Q: The target is a bacterial dUTPase, with this sequence: MDDKDFLKDMFALQADLNRRIGVDTTALPMERKTEWVLNYCRAMQQEIAELTDSVPWKWWAKYQTFNMQNARVEVIDLFHFLISLAQTLDMSAEDVHALYCAKHKVNHQRQDSGYTQKDETDNKELGVQKEN

The starting design is a 79-residue minibinder: QDEAEQNRLIGLAITQMNRLLTYDGTAESVEIARNLAQILEIFQRRPEPDVTELFRRAIELARNGGSAAEVREIARQAQ

The predicted pose of the binder on its target:
């Protein structure tokens, strides 16, 4: 396995898992996309709550522990849902990686230059500029 | 509020489906997850009180080690 296959493997595994329950996140018709975006958002809200409960956040409670193993499990559950959400939005592993790296590149260029002035060329390189 | 409860049930169902698929992984657990997905589909089209109660019941069974047969019967009743 080369170094670039990790995210692609996770995307393939997630699509396989979703298909086992009859949800092909890689081929959802447009009329189903709003529903499944919201579904995965609601699932992630539940997982964030469970992750929060894995750490000693209750200021009124005497006995709490940091449950590291449980917190790590909840992070993995969030990855499952975030990947499913990305697939619902027609993003591949390659799309996610490219957009992440492009956004990072522009932030470093702005910091290095010291400019606060907007540069449309930098925004085009990111590929994430929202159209108005 | 019906909308907030509906959203909570949807989130719980999908988190439970994920756990059945990823941590248990048995054929019975996959079947439970499939039937829970079918009930979710029905609930989202028709969130009437009778379907909502069946959905809540299915989520509870999936969380508490109910059998695939029990969840399958709820899917049948929801239709």
């Amino acid at each position: 396995m080369d170094d670039k296959d990790f995210l692609k493997d996770m995307f393939a595994l997630q699509a396989d898992l979703n298909r086992r329950i009859g949800v092909d996140t890689t081929a959802l018709p447009m009329e189903r996309k709003t529903e499944w975006v919201l579904n995965y958002c609601r699932a992630m809200q539940q997982e964030i709550a469970e992750l929060t409960d894995s750490v000693p956040w209750k200021w009124w409670a005497k006995y709490q522990t940091f449950n590291m193993q449980n917190a790590r499990v909840e992070v993995i559950d969030l990855f499952h849902f975030l990947i499913s959400l990305a697939q619902t939005l027609d993003m591949s592993a390659e799309d996610v990686h490219a957009l992440y790296c492009a956004k990072h590149k522009v932030n470093h260029q702005r910091q290095d230059s010291g400019y606060t002035q907007k540069d449309e060329t930098d925004n085009k390189e990111l590929g994430v500029q929202k159209e108005n | 509020q019906d909308e907030a409860e509906q959203n909570r049930l949807i989130g719980l169902a999908i988190t439970q489906m994920n756990r059945l698929l990823t941590y248990d992984g048995t054929a019975e657990s996959v079947e439970i997850a499939r039937n829970l997905a079918q009930i979710l589909e029905i609930f989202q089209r028709r969130p009437e009180p009778d379907v909502t109660e069946l959905f809540r019941r299915a989520i509870e069974l999936a969380r508490n080690g109910g059998s695939a047969a029990e969840v399958r019967e709820i899917a049948r009743q929801a239709q």

Where do they meet?

A: The binder's first two helices lie against a mostly helical site. The target offers hydrophobic surface at Leu17, Ile21, Trp36, Tyr40, Ala43 and Phe81, among charged residues such as Arg20, Arg42 and Glu47. All structures and binding effects here come from computational prediction, not laboratory measurement. Replaced residues are always the binder's, and the partners they touch are the target's.

Q: What comes of valine in place of Thr15, lysine in place of Arg19 and valine in place of Ile74?

A: Thr15 touches Ala43, Gln46, Glu47 and Phe81, Arg19 pairs with an acidic cluster, and Ile74 has no steady partner. The step is predicted to be beneficial and becomes the incumbent, the design that further replacements build on. Val15 leaves Glu47, and Lys19 pairs only with Glu50. Valine may suit the nonpolar Ala43 and Phe81, though its effect is not isolated.

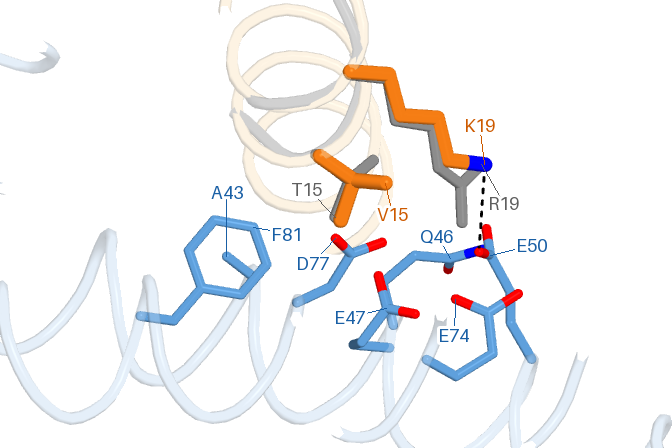
Valine in place of Thr15 and lysine in place of Arg19 near target Ala43, Glu50 and Phe81, with old side chains gray, new ones orange and target residues blue. These views use one predicted model apiece and draw its polar contacts as dashes; some don't hold up in repeat predictions, and the text doesn't count them.

Q: And arginine in place of Asn7, alanine in place of Asn18 and aspartate in place of Arg34?

A: Asn7 hydrogen-bonds to Arg42, Asn18 meets His80 and Phe81, and Arg34 bonds to Arg20's backbone. This scores far below the incumbent. No reliable placement emerges, so repulsion between binder Arg7 and target Arg42 is only a guess.

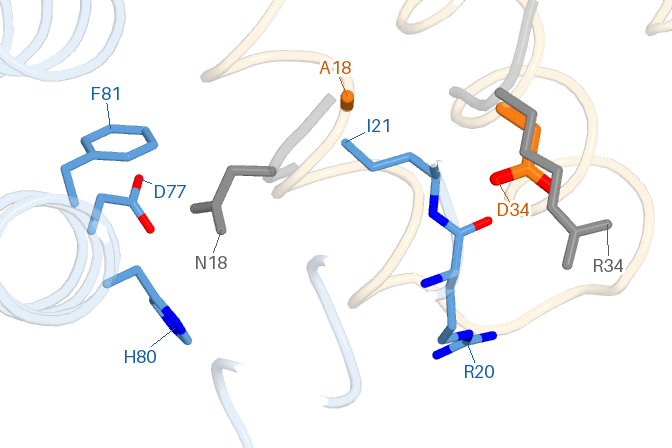
Alanine in place of Asn18 and aspartate in place of Arg34, overlaid on the earlier pose near target Arg20 and His80.

Q: What about threonine in place of Ile10, serine in place of Thr26 and leucine in place of Ala37?

A: Ile10 rests on Asn39 and Arg42, loop residue Thr26 has no steady partner, and Ala37 grazes Ile21. The step is predicted to be neutral and is not kept. Thr10 holds the same partners and Leu37 reaches Ile21 and Trp36, while binder Val15 loses Gln46.

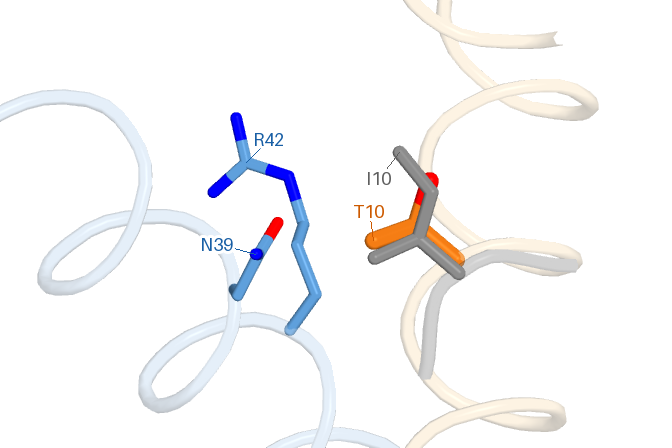
Threonine in place of Ile10, beside target Asn39 and Arg42.

Q: Suppose threonine in place of Ile10 and leucine in place of Ala37 come with isoleucine in place of Val30?

A: Val30 only brushes Arg20. The combination is predicted to be tolerated, leaving the incumbent unchanged. Ile30 settles against Arg20 and Leu37 again reaches Trp36, so extra contact alone seems insufficient.

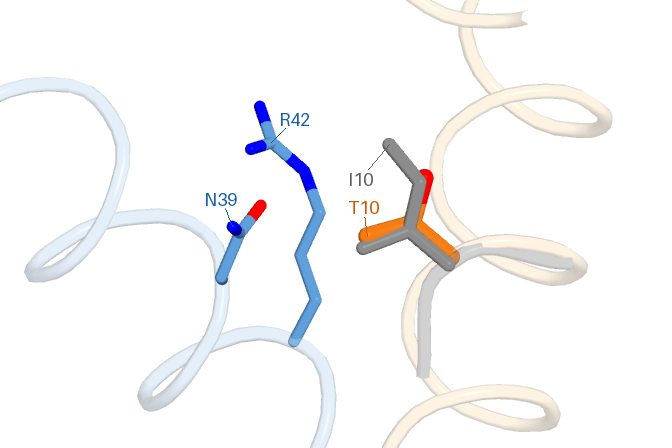
Target Asn39 and Arg42 around threonine in place of Ile10.

Q: How about leucine in place of Lys19, valine in place of Leu40 and serine in place of Glu41?

A: Lys19 pairs with Glu50, Leu40 skims Trp36 and Asn39, and Glu41 skims Arg32. This is a much poorer predicted binder. Ser41 hydrogen-bonds to Glu35, Val40 stays marginal and Leu19 finds no partner. Leucine may be ill suited to that acidic patch.

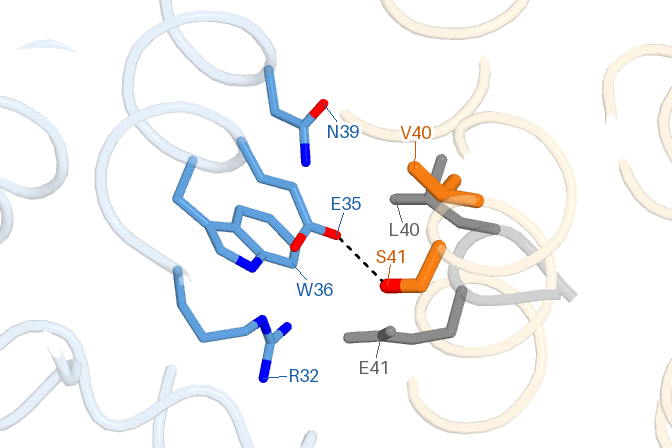
Serine in place of Glu41 and valine in place of Leu40, near target Glu35 and Asn39.

Q: And histidine in place of Leu12, leucine in place of Val15 and glycine in place of Arg45?

A: Leu12 touches Gln46, Val15 touches Ala43, Gln46 and Phe81, and Arg45 has no steady contact. The step is predicted to be deleterious. His12 hydrogen-bonds to Gln46, but Leu15 trades Ala43 and Phe81 for Glu47 and Glu50, probably a poor match for a hydrocarbon. Glycine may also loosen the second helix.

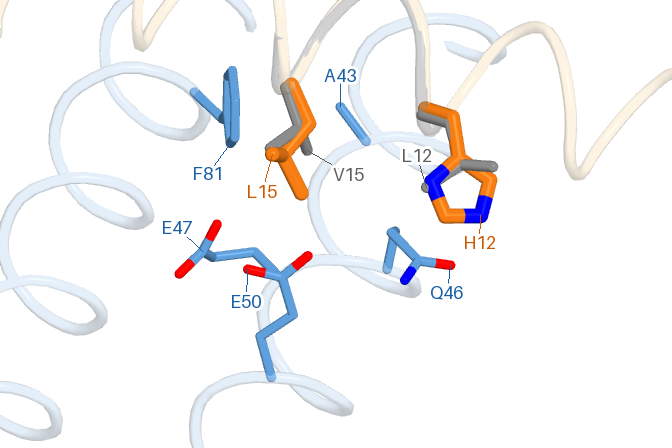
Leucine in place of Val15 and histidine in place of Leu12, near target Gln46 and Glu47.

Q: What of tryptophan in place of Ile14, tyrosine in place of Val30 and valine in place of Arg34?

A: Ile14 nestles among Asn39, Tyr40, Ala43 and Phe81, while Val30 and Arg34 sit by Arg20. This is predicted to be severely damaging, with no dependable binding arrangement. Tryptophan may be too bulky for that pocket.

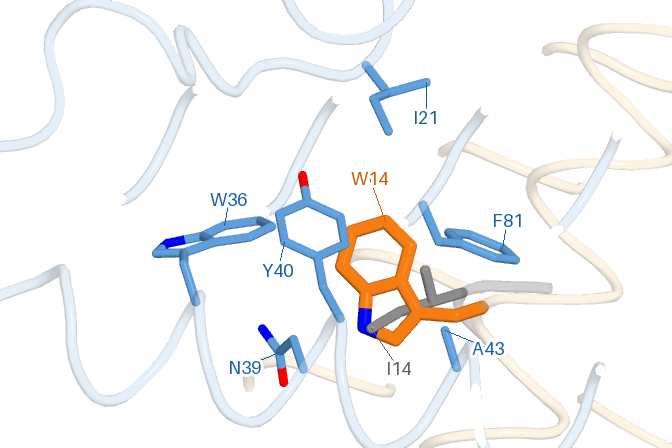
Tryptophan in place of Ile14, among target Trp36, Tyr40 and Phe81.

Q: And glutamate in place of Asn7, glutamine in place of Asn18 and lysine in place of Arg34?

A: Asn7 and Arg34 hydrogen-bond to Arg42 and Arg20 respectively, and Asn18 lies against His80 and Phe81. The variant scores below the incumbent. Gln18 gains a bond to Gln14, but Glu7 and Lys34 touch their partners without hydrogen bonds, perhaps the greater cost.

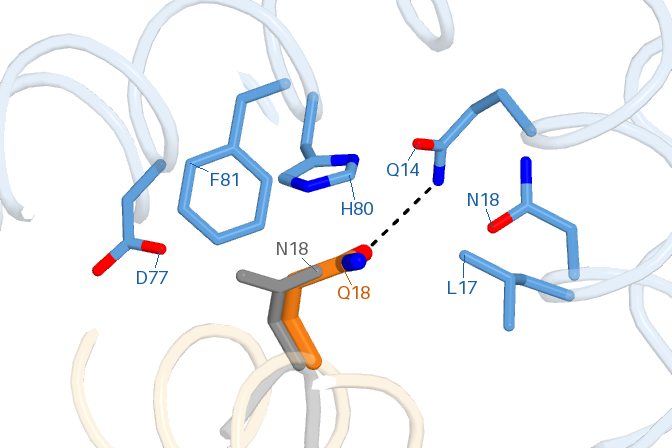
Glutamine in place of Asn18, near target Gln14, His80 and Phe81.

Q: What about aspartate in place of Asn7, leucine in place of Ile14 and leucine in place of Ala37?

A: Asn7 bonds to Arg42, Ile14 fills its pocket, and Ala37 hardly reaches Ile21. The step is predicted to be neutral, so the incumbent stays. Asp7 forms a salt bridge with Arg42, Leu14 exchanges Tyr40 and Phe81 for Trp36, and Leu37 covers Ile21, Val23 and Trp36. Gains and losses may cancel.

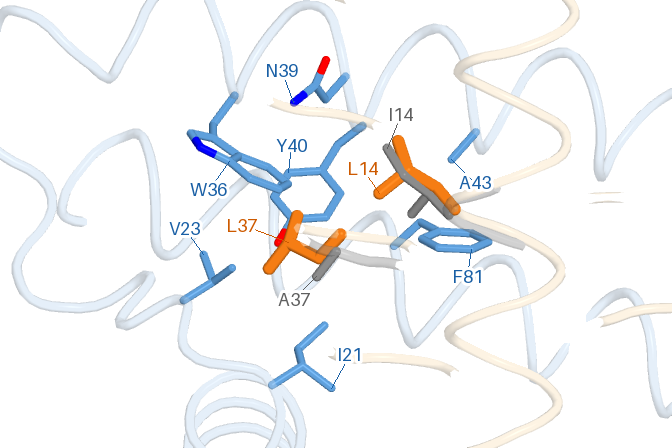
Leucine in place of both Ile14 and Ala37, near target Ile21, Trp36 and Phe81.

Q: And glutamine in place of Ile10, arginine in place of Gln44 and asparagine in place of Arg45?

A: Ile10 contacts Asn39 and Arg42, Gln44 hydrogen-bonds to Asn39, and Arg45 lacks a partner. This scores far below the incumbent. Gln10 scarcely reaches Asn39, and Arg44 pairs with Glu35 but approaches the positive Arg32. A looser hold on Asn39 and charge repulsion could both contribute.

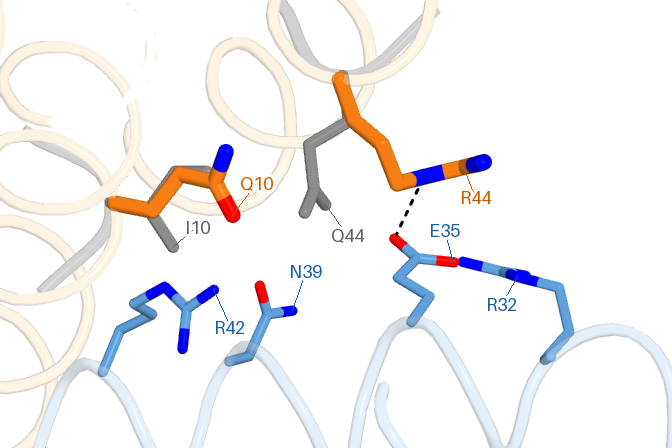
Arginine in place of Gln44 and glutamine in place of Ile10, near target Arg32, Glu35 and Asn39.

Q: How about asparagine in place of Val15, isoleucine in place of Leu21 and asparagine in place of Gln44?

A: Val15 touches Ala43, Gln46 and Phe81, Leu21 touches Leu17 and Ile21, and Gln44 bonds to Asn39. The step is predicted to be strongly deleterious. Positions 21 and 44 keep their partners, but Asn15 loses Ala43, suggesting that its polar amide fits poorly.

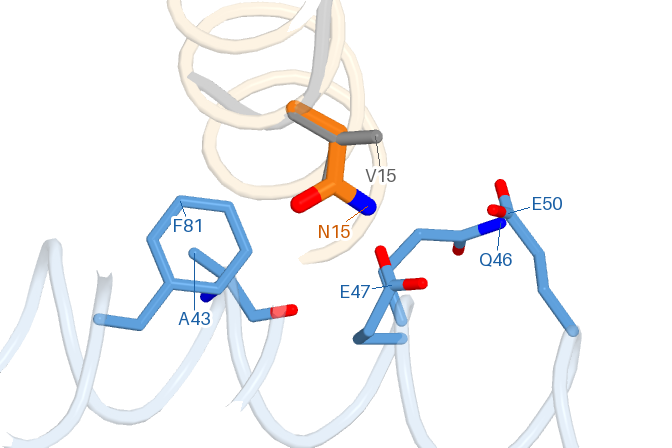
Asparagine in place of Val15, near target Ala43, Gln46 and Phe81.

Q: What of threonine in place of Ile10, alanine in place of Leu21 and leucine in place of Ala37?

A: Ile10 meets Asn39 and Arg42, Leu21 meets Leu17 and Ile21, and Ala37 grazes Ile21. This is predicted to be advantageous and becomes the incumbent. Thr10 and Ala21 keep those partners, Ala21's backbone hydrogen-bonds to Arg20, and Leu37 spans Ile21, Gly22, Val23 and Trp36. Binder Asn18 gains a bond to Gln14, while binder Lys19 loses Glu50. Since Thr10 and Leu37 appear together in neutral steps, alanine probably makes the difference, perhaps by allowing a closer approach.

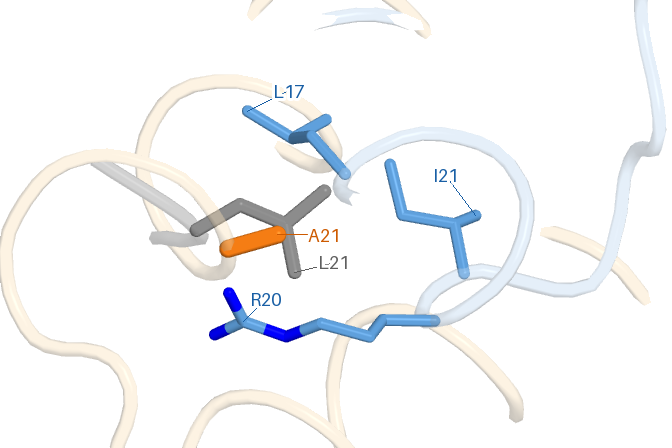
Alanine in place of Leu21, beside target Leu17, Arg20 and Ile21.

Q: And glutamate in place of Asn7, glutamine in place of Ile14 and phenylalanine in place of Leu37?

A: Asn7 bonds to Arg42, while Ile14 and Leu37 cover hydrophobic surface around Trp36. The variant is a far poorer predicted binder and cannot be placed with confidence. Burying polar glutamine or crowding in phenylalanine might be responsible.

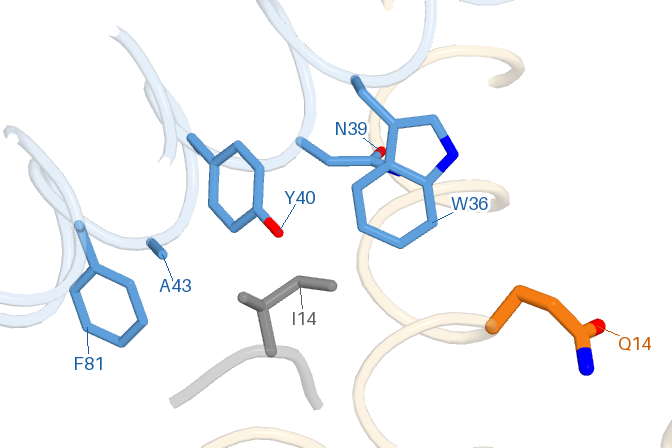
Glutamine in place of Ile14, overlaid on the earlier pose near target Trp36, Tyr40 and Phe81.

Q: What about valine in place of Gly11, methionine in place of Ala21 and phenylalanine in place of Thr22?

A: Gly11 skims Arg42, Ala43 and Gln46, Ala21 bonds to Arg20, and Thr22 brushes Leu17. This is predicted to be very damaging. Val11 meets Arg42 and Gln46 and Phe22 meets His80, but Met21 lacks the backbone bond, and binder Thr10 and Leu12 lose their contacts. Added bulk may prop the first helix away.

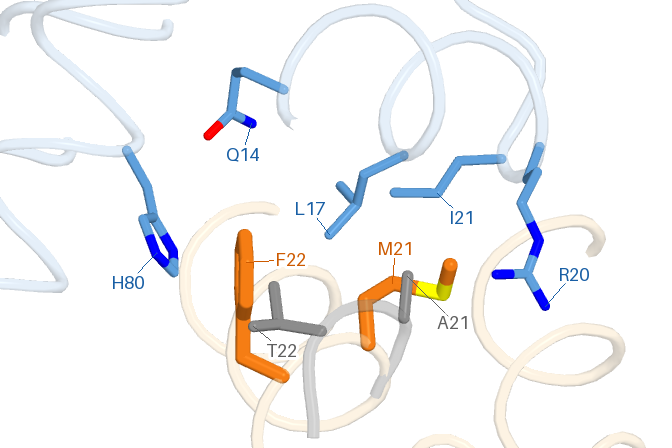
Methionine in place of Ala21 and phenylalanine in place of Thr22, near target Leu17, Arg20 and His80.

Q: And leucine in place of Met17, histidine in place of Ala21 and valine in place of Leu37?

A: All three touch Ile21, and Ala21 also bonds to Arg20. The result scores far below the incumbent. Contact with Ile21 survives, but His21 lacks the backbone bond, Val37 misses Gly22, and binder Asn18 leaves Gln14 and Leu17. A larger residue at 21 may again disturb the fit.

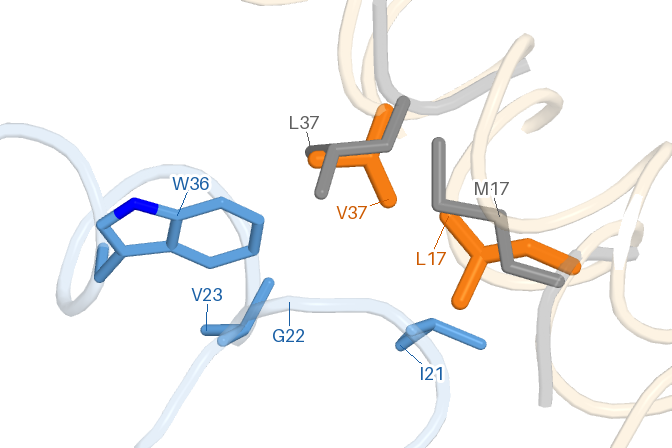
Valine in place of Leu37 and leucine in place of Met17, near target Ile21, Gly22 and Trp36.

Q: How about phenylalanine in place of both Asn7 and Leu12, with isoleucine in place of Arg34?

A: Asn7 bonds to Arg42, Leu12 rests on Gln46, and Arg34 bonds to Arg20's backbone. The step is predicted to be highly deleterious. The new side chains still touch the target, but the hydrogen bonds from binder positions 7, 21 and 34 vanish, a plausible cause.

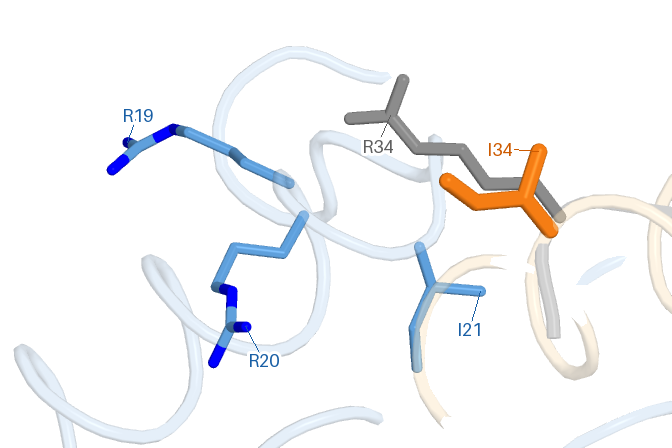
Isoleucine in place of Arg34, beside target Arg20 and Ile21.

Q: And tyrosine in place of Arg8, methionine in place of Gly25 and proline in place of Leu40?

A: The old residues lightly touch Gln46, Arg20 and Asn39 respectively. This is a much poorer predicted binder, with no trustworthy pose. Such faint contacts explain little, but proline may break the second helix.

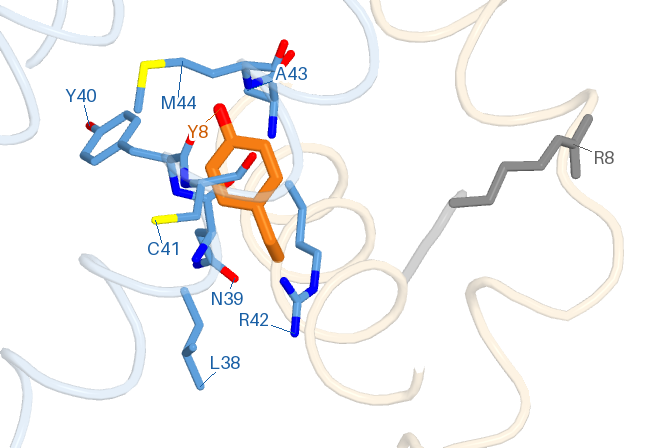
Tyrosine in place of Arg8, overlaid on the earlier pose near target Asn39, Arg42 and Ala43.

Q: Which design comes out best?

A: The incumbent carrying Thr10, Val15, Lys19, Ala21, Leu37 and Val74 is a better predicted binder than the start, with a confidently modelled interface. Its sequence is: QDEAEQNRLTGLAIVQMNKLATYDGTAESVEIARNLLQILEIFQRRPEPDVTELFRRAIELARNGGSAAEVREVARQAQ

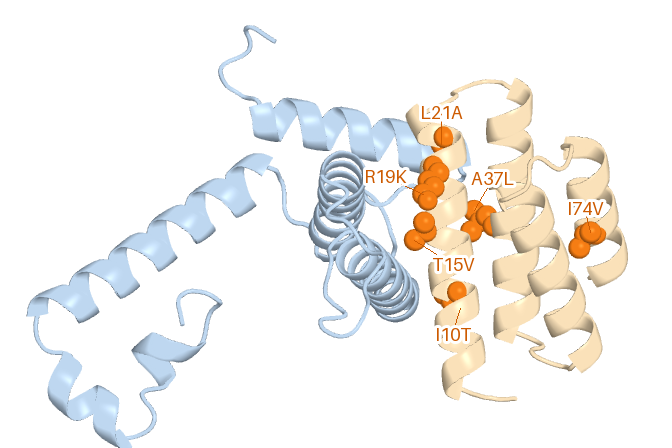
The final complex, with the target pale blue, the binder pale orange and side chains that differ from the start as orange spheres.

Q: What does this target want from a binder?

A: The predictions favor moderately sized aliphatic side chains on the hydrophobic surface: binder Ile14 against target Trp36, Tyr40 and Phe81, Val15 against Ala43 and Phe81, and Leu37 across Ile21 to Val23. Alongside Leu37, they favor a small residue at binder position 21, whose backbone can reach target Arg20. Around this core they favor polar links, from binder Asn7 to Arg42, Asn18 to Gln14 and His80, Arg34 to Arg20's backbone, and Gln44 to Asn39.

They disfavor bulk at binder positions 11 and 21, tryptophan or glutamine at 14, leucine or asparagine at 15, hydrophobic residues at 7 and 34, and helix breakers in the second helix. Because the replacements come in groups, each of these preferences remains an inference.